The target is a hemerythrin-like domain-containing protein from Betaproteobacteria: MNMEWQEKYKIGNADIDASQKALFELSSQIASSDDWMTLRPMIVSLFKHMQTQFELEEALMAQVNFPGAQAHAQDHQNLLARLRDRSMDVGKGHMNKKAIVGVTTDWAHRHVVNQDAELAHYLAAWA

The starting design is a 65-residue minibinder: MTREEREERIERLERELDKYREGGTKKMVGDAEENLRFLRENPDISDRRFRRRVAYIEFLLVMLQ

Computed backbone of the complex, before any changes:
Amino acid sequence: MNMEWQEKYKIGNADIDASQKALFELSSQIASSDDWMTLRPMIVSLFKHMQTQFELEEALMAQVNFPGAQAHAQDHQNLLARLRDRSMDVGKGHMNKKAIVGVTTDWAHRHVVNQDAELAHYLAAWA
Amino acid sequence: MTREEREERIERLERELDKYREGGTKKMVGDAEENLRFLRENPDISDRRFRRRVAYIEFLLVMLQ
């Protein structure tokens, strides 16, 4: 499977949907990049973008009293912790792009497909 | 986490950031400073929000090395 964003991943919130699409695109750029000078700023952007999107999602989940909010936010924390840990390896001079891409692949293929879809279904019934 | 533990953690991060203020990438230093200011100005945020901001600051410090 590739890192291509699909319309079916939309949850119905314009800011979050746009952010999610941009995250898929950034993840693809990182996966295809071979140059450390290019990769370093992309990894910083990835972390900041991921954290910002998760904060938007968590705020929305609180606003709508989403029953799965705690488990969803815990998965966000786990993904960010994994990304931080793999990025610390880079700071020690051990570039492991494969491990960083593994975090974004897990986010795209498991978190988006399962947990964000669950939120999307709840939001469709909310209003 | 107690308020004292939060203040100690913030102070430690500030000392680490000082190592890079002259030679580090301005954008990364600026982002770290902005997040440290946020933590000092918002002592009542949840432990989750505090730890998340700290994690980003720590990430920036690693990338500044």
């Amino acid at each position: 499977m590739n890192m291509e964003w699909q319309e079916k991943y939309k949850i119905g919130n314009a800011d979050i949907d746009a952010s999610q699409k941009a995250l898929f695109e950034l993840s693809s750029q990182i996966a295809s990049s071979d140059d450390w000078m290019t990769l370093r700023p992309m990894i910083v952007s990835l972390f900041k973008h991921m954290q910002t999107q998760f904060e938007l999602e968590e705020a929305l989940m609180a606003q709508v009293n989403f029953p799965g909010a705690q488990a969803h936010a815990q998965d966000h924390q786990n993904l960010l912790a994994r990304l931080r840990d793999r990025s610390m390896d880079v700071g020690k001079g051990h570039m492991n792009k494969k491990a960083i891409v593994g975090v974004t692949t897990d986010w795209a293929h498991r978190h988006v497909v399962n947990q964000d879809a669950e939120l999307a279904h709840y939001l469709a019934a909310w209003a | 986490m107690t308020r004292e533990e939060r203040e100690e953690r913030i102070e430690r991060l500030e000392r680490e950031l000082d190592k890079y203020r002259e030679g580090g990438t301005k954008k990364m230093v600026g982002d770290a400073e902005e997040n440290l200011r946020f933590l000092r100005e918002n002592p009542d945020i949840s432990d989750r929000r505090f730890r998340r901001r700290v994690a980003y600051i720590e990430f920036l410090l690693v990338m500044l090395q």

The site lies across target helices, where nonpolar I43, V44, F47 and M88 sit among charged and polar neighbours. The binder meets it mainly with helix 3, resting Y56, F59, V62 and M63 on that patch, while binder R52 forms a salt bridge with target E58.

All structures and outcomes here come from prediction, not from measurement. Each step makes replacements in the parent, the best design so far, and is compared with it.

## Step 1: K27 and M63

Do K27→D and M63→Q make the binder stickier to the target? No, it is predicted to be about equally sticky, and the parent stays.

On helix 2, D27 removes a positive charge near target K48 but finds no lasting partner. On helix 3, Q63 trades methionine's packing against target R40 and V44 for another hydrogen bond to R40. Gains and losses may cancel.

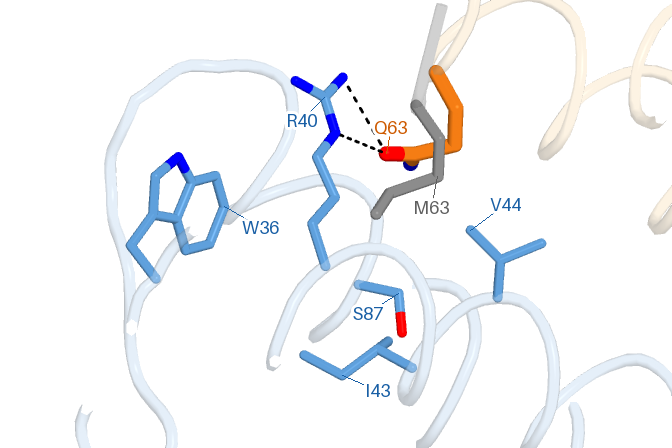
M63→Q near target R40, I43 and V44, with the old side chain gray, the new one orange and target residues blue. Throughout, dashed lines are the polar contacts of just the one model drawn; some don't hold up in repeat predictions, and the text doesn't count them.

## Step 2: Y56 and V62

Would Y56→I and V62→T hurt the binder's grip? Yes, they are expected to weaken binding, so neither is kept.

In the parent, Y56 lies against target F47 and K48, and V62 against target M88. The variant cannot be placed reliably. Losing a broad ring or adding polarity beside methionine could each be responsible.

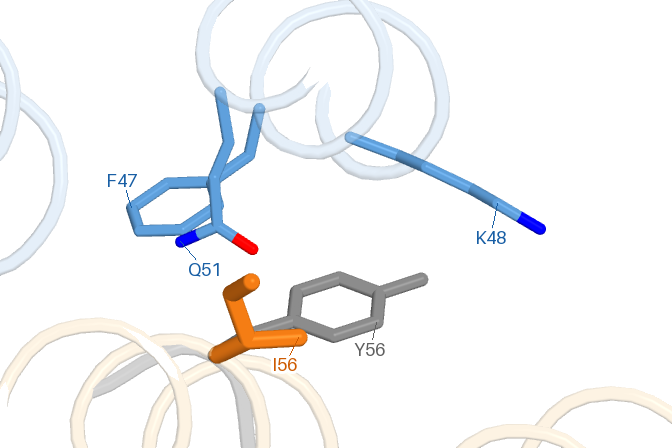
Y56→I laid onto the parent's pose, beside target F47, K48 and Q51.

## Step 3: R53 and L60

Is the variant with R53→K and L60→Y a stronger or weaker binder than the parent? Weaker, by prediction, and it is set aside.

Both helix 3 positions are peripheral in the parent, with R53 grazing target E55 and L60 grazing target V44. Tyrosine might be too bulky here, but without a dependable model of the variant complex, the cause stays open.

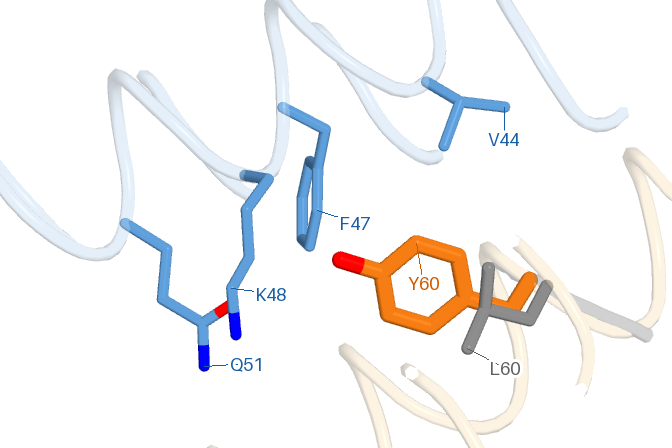
L60→Y near target V44, F47 and K48.

## Step 4: R49 and A55

Is it true that the variant with R49→K and A55→Q binds about as well as the parent? No, it is predicted to bind far better, and it becomes the parent.

On helix 3, little A55 only brushes target R84. Q55 reaches further, packing against target F47 and hydrogen-bonding to Q51 and Q77. Binder R52 also gains a salt bridge to target E55, while binder D31 loses its bridge to target K48. Position 49 has no steady contact either way, so glutamine is the likelier contributor, though it is not tested alone.

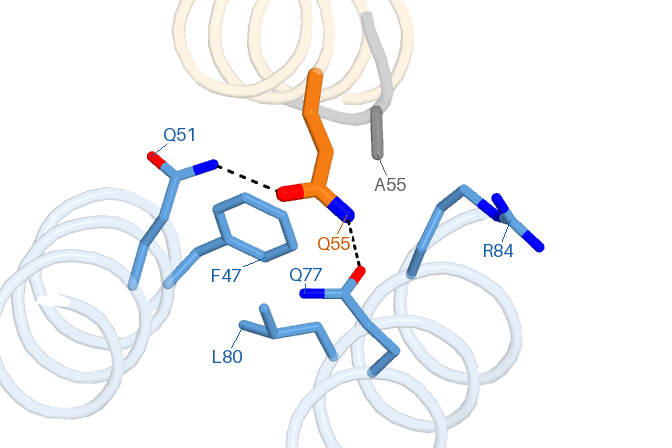
A55→Q among target F47, Q51, Q77 and R84.

## Step 5: Q55 and Q65

Would Q55→E and Q65→A impair recognition of the target? Yes, modelled recognition suffers, and the parent stands.

The new glutamate keeps the contacts with target F47 and Q51 but loses the hydrogen bond to Q77, perhaps because a carboxylate cannot donate one as an amide can. Binder R52 also loses its salt bridge. Terminal position 65 skims target G91 before and after.

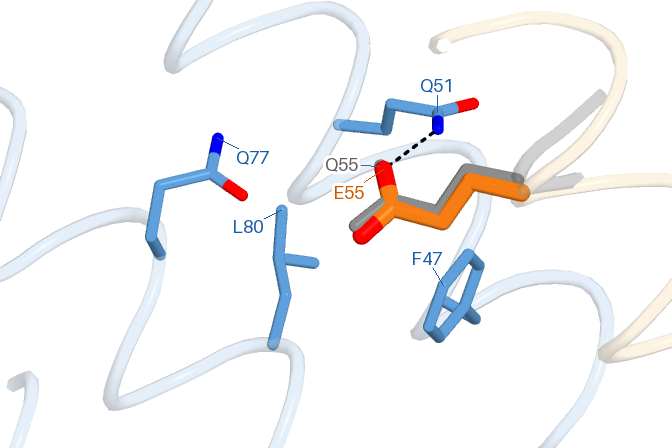
Q55→E beside target F47, Q51 and Q77.

## Step 6: Y56 and F59

Do Y56→Q and F59→Y make the binder stickier? No, it is computed to be far less sticky, and both are dropped.

The parent's two rings together cover target I43, V44, F47, K48, R84 and S87. Glutamine removes one ring, and tyrosine adds a hydroxyl to the other in largely nonpolar surroundings. Either might explain why no convincing complex emerges.

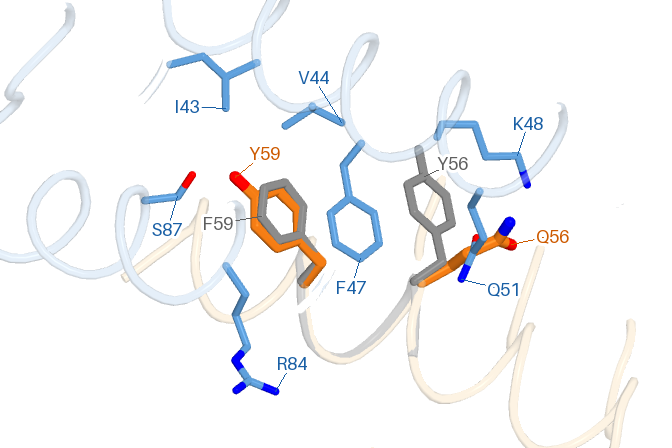
Y56→Q and F59→Y laid onto the parent's pose, by target I43, V44, F47 and K48.

## Step 7: Q55 and L64

Would Q55→L and L64→T loosen the binder's grip? Yes, predicted binding weakens, so the parent is retained.

L55 packs against target L80, A81 and R84, giving up glutamine's contact with F47 and both its hydrogen bonds. Position 64 hardly reaches target R40 in either form. Nonpolar bulk at 55 seems a poor substitute for polar pairing.

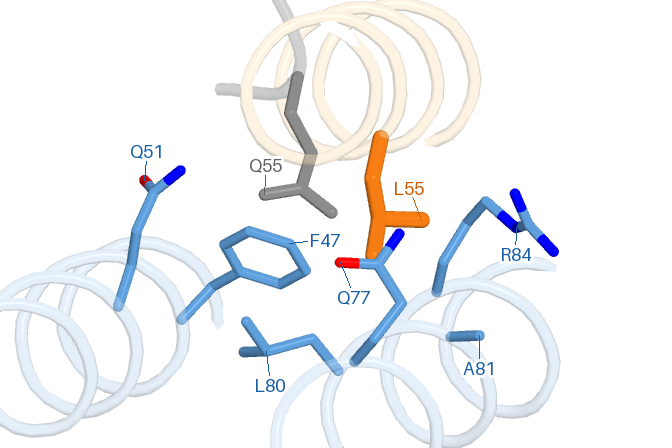
Q55→L among target Q51, Q77, L80, A81 and R84.

## Step 8: R52 and M63

Do R52→E and M63→L give a stronger or weaker binder? A weaker one is predicted, and neither is carried forward.

E52 retains a backbone hydrogen bond with target Q51, but puts negative charge near target E55, where arginine forms a salt bridge. L63 rests on target S87 instead of R40, I43 and V44. Repulsion and lost packing may both contribute.

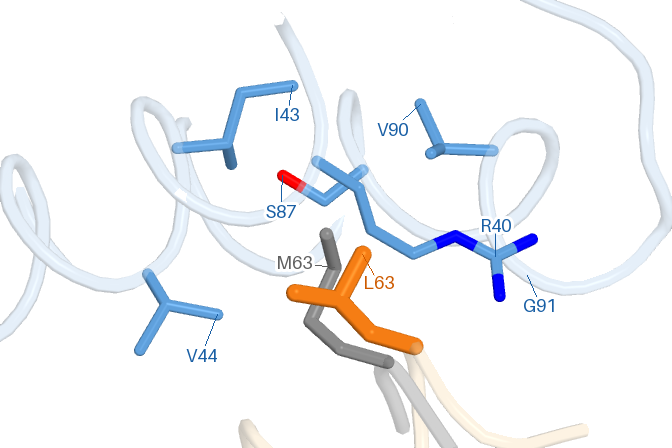
M63→L near target R40, I43, V44 and S87.

## Step 9: E41 and Y56

The variant with E41→K and Y56→F binds about as well as the parent: true or false? False; it is predicted to bind far worse and is discarded.

Position 41, on helix 2, has no stable target contact before or after. F56 still lies against target F47 and K48, exchanging V44 for Q51. These modest changes do not explain so large a drop.

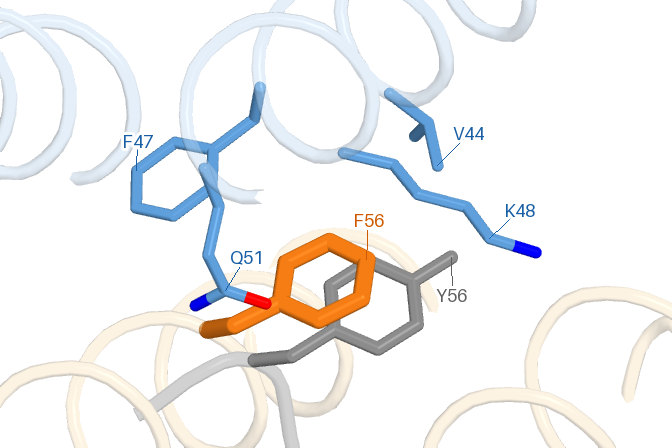
Y56→F beside target V44, F47, K48 and Q51.

## Step 10: M28 and F59

Is it true that M28→L and F59→V impair recognition? No, predicted recognition holds about steady, and the parent remains.

On helix 2, L28 gives up most of methionine's contact with target R40 and V44. V59 keeps target F47, R84 and S87 but loses I43 and V44. Among other shifts, binder D31 regains its salt bridge to target K48 and binder R52 hydrogen-bonds to target Q77, which may compensate.

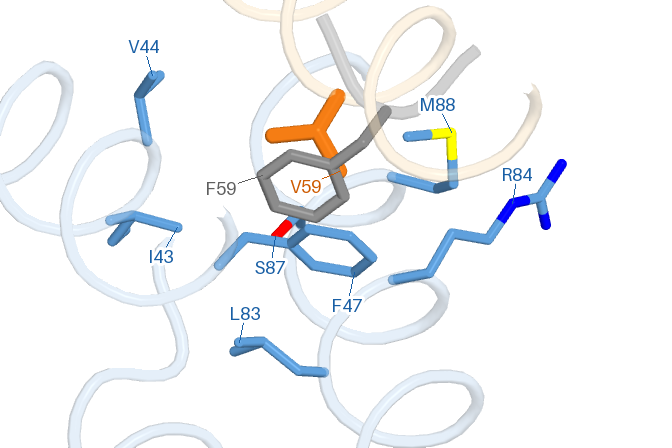
F59→V among target I43, V44, F47, R84 and S87.

## Step 11: Y56 and F59

Is the binder stickier with Y56→K and F59→W? No, it is modelled as far less sticky, so the parent stays.

The binder sits differently. K56 merely grazes target G91 and K92, while W59 packs against target R40, V44, V90 and G91 and hydrogen-bonds to the S87 backbone. Neither covers target F47 now, suggesting that a charge and a larger ring together fit the original arrangement poorly.

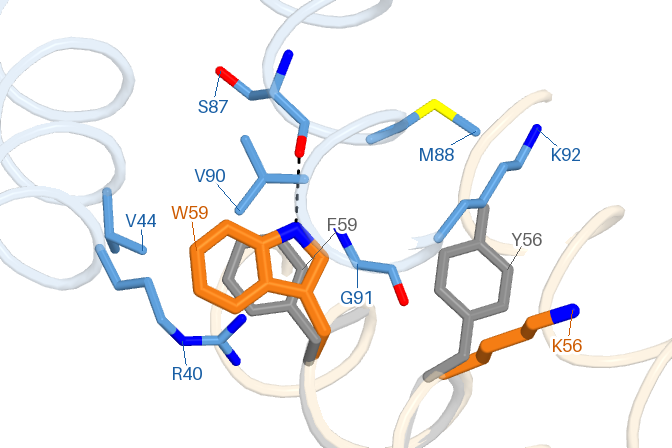
Y56→K and F59→W, with the parent laid onto the new pose, near target R40, V44, S87 and G91.

## Step 12: R48 and F59

Would R48→Y and F59→S hurt the grip? Yes, expected binding falls sharply, and the pair is rejected.

In the parent, R48 on helix 3 forms a salt bridge with target E58, and F59 fills the space around target I43, V44 and F47. Small, polar serine probably cannot supply that packing, though the variant has no trustworthy placement to inspect.

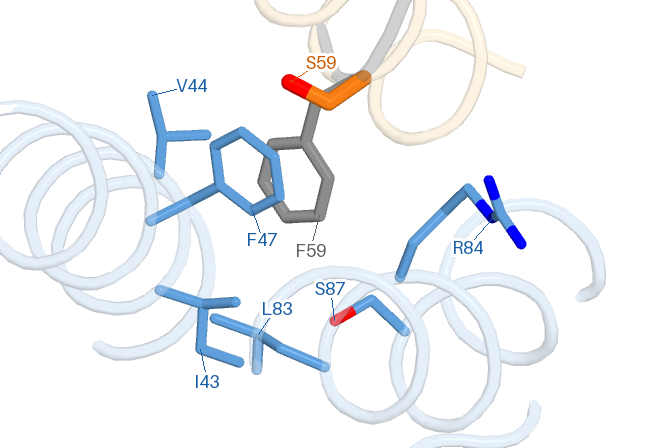
F59→S laid onto the parent's pose, by target I43, V44 and F47.

## Step 13: Y56 and L64

Is the binder stronger or weaker with Y56→Q and L64→Y? Far weaker in the prediction, so neither is adopted.

Again the model settles on no clear arrangement. The parent's L64 only skirts target R40, whereas its Y56 covers target V44, F47 and K48. Ring loss is the likelier cause, although both tests of Q56 include another replacement.

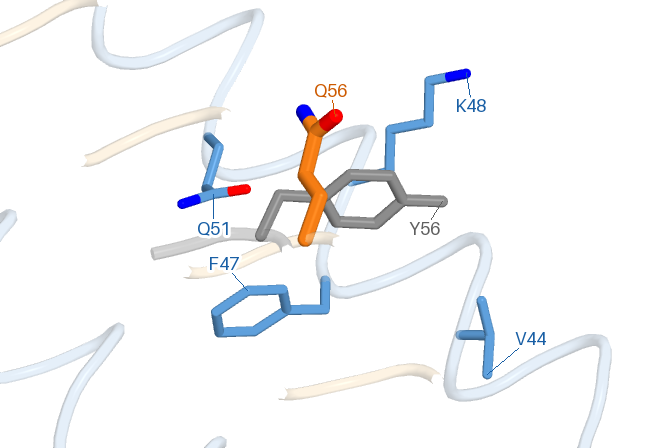
Y56→Q near target V44, F47 and K48.

## Step 14: R48 and L60

Do R48→T and L60→G leave binding about equal to the parent's? No, computed binding is far worse, and the parent stands.

The binder shifts position. T48 loses the salt bridge to target E58, and G60 lacks the side chain that rests on target V44 in this parent. Glycine also tends to destabilize helices, so helix 3 itself may suffer.

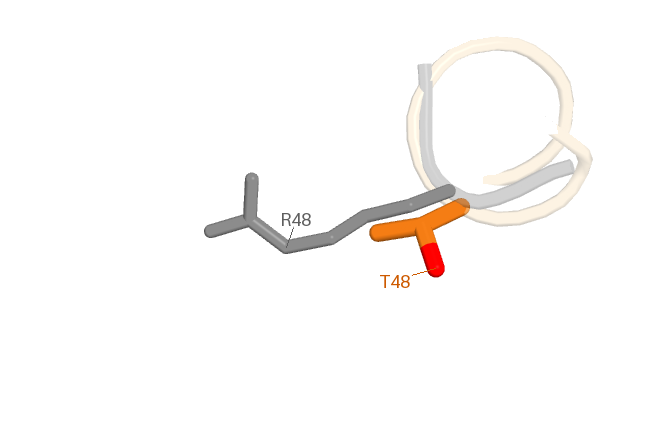
R48→T, with the parent laid onto the new pose and no target residue near enough to draw.

## Step 15: R52 and F59

Would R52→I and F59→L impair recognition? Yes, severely by prediction, and both are left behind.

I52 packs against target Q51 and L80 but cannot pair with the charge of E55. L59 retains only target F47 and S87, and binder Q55 loses both hydrogen bonds. Since valine at 59 is tolerated in step 10, a smaller side chain there seems an incomplete explanation.

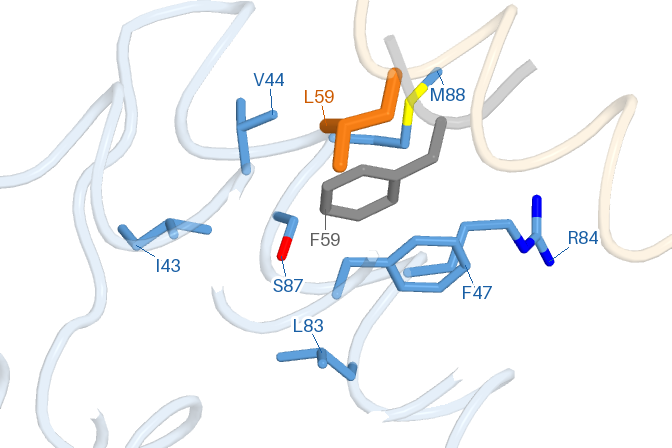
F59→L among target I43, V44, F47 and S87.

## Step 16: Y56 and Q65

Do Y56→F and Q65→A make the binder stickier? No, it is predicted to be less sticky, and the parent is unchanged.

The binder docks another way, with F56 against target M88, G91 and K92 instead of V44, F47 and K48, and A65 just brushing target K48. Tyrosine's hydroxyl may help favor the parent's orientation, but its effect is not isolated.

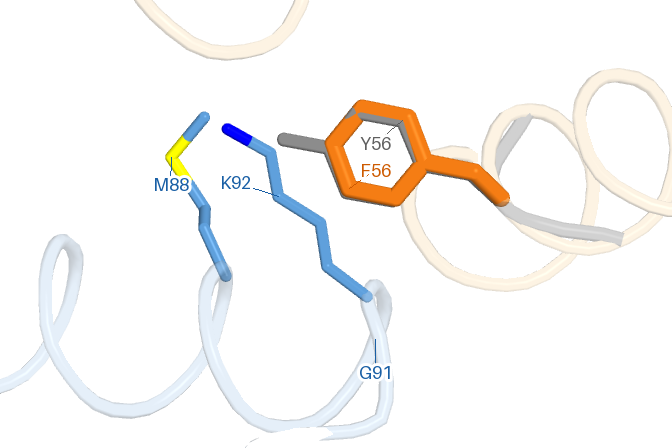
Y56→F, with the parent laid onto the new pose, beside target M88, G91 and K92.

## Step 17: R48 and R53

Would R48→Y and R53→T hurt the binder's grip? No, they are expected to improve it, and this variant becomes the parent.

Y48 exchanges the salt bridge to target E58 for a hydrogen bond and adds packing against target E55. Tyrosine plausibly suits this acidic edge by offering both a broad face and a polar tip. Position 53 makes no steady contact in either form, though an indirect contribution is possible. In hindsight, serine looks the likelier liability in step 12.

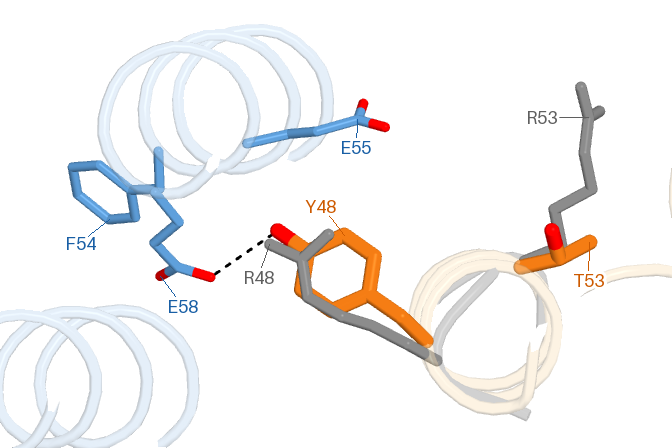
R48→Y and R53→T with target F54, E55 and E58.

## Step 18: Y56 and V62

Do Y56→F and V62→A yield a stronger or weaker binder than the parent? Weaker, the model predicts, so neither is kept.

F56 preserves packing against target V44, F47 and K48. A62 still meets target M88 but loses valine's contact with R84. That loss may matter, as may the missing hydroxyl, since every variant carrying F56 falls below its parent.

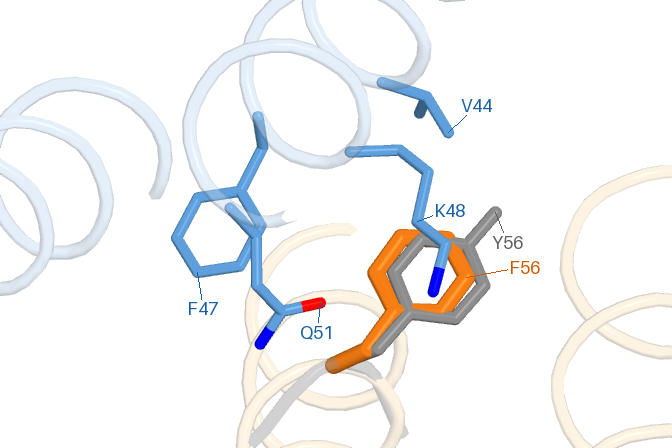
Y56→F near target V44, F47, K48 and Q51.

## What the target wants

The best design carries R48→Y, R49→K, R53→T and A55→Q, and is predicted to bind far better than the start: MTREEREERIERLERELDKYREGGTKKMVGDAEENLRFLRENPDISDYKFRRTVQYIEFLLVMLQ

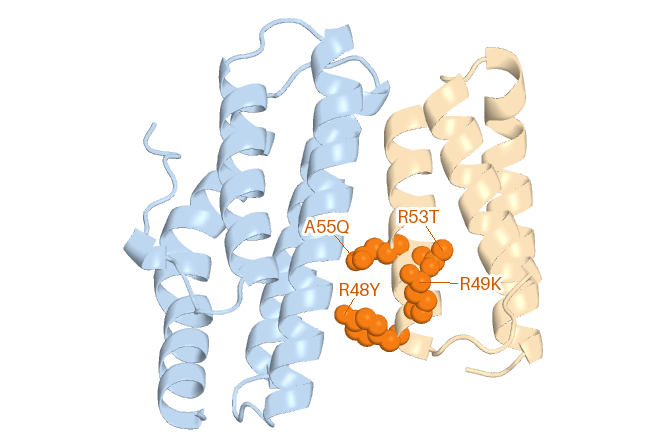
The whole final complex, with the target pale blue, the binder pale orange and side chains that differ from the start as orange spheres.

The predictions favor a helix that covers the target's nonpolar patch and hydrogen-bonds alongside it. Binder Y56 and F59 form the centre, around target V44 and F47. Tyrosine is preferred at 56, and phenylalanine is the safest choice at 59, although valine is tolerated in one pairing. Nonpolar binder residues M28, L60, V62 and M63 extend the cover toward target R40 and M88, with some latitude at 28 and 63.

On the polar side, the models favor glutamine at binder position 55 to reach target Q51 and Q77, arginine at 52 beside target Q51 and E55, and tyrosine at 48 against target E55 and E58. They disfavor acids at 52 or 55, isoleucine at 52, leucine at 55, every tested substitute for Y56, serine or larger rings at 59, and glycine or tyrosine at 60. Because the replacements all come in pairs, each single-position preference remains an inference.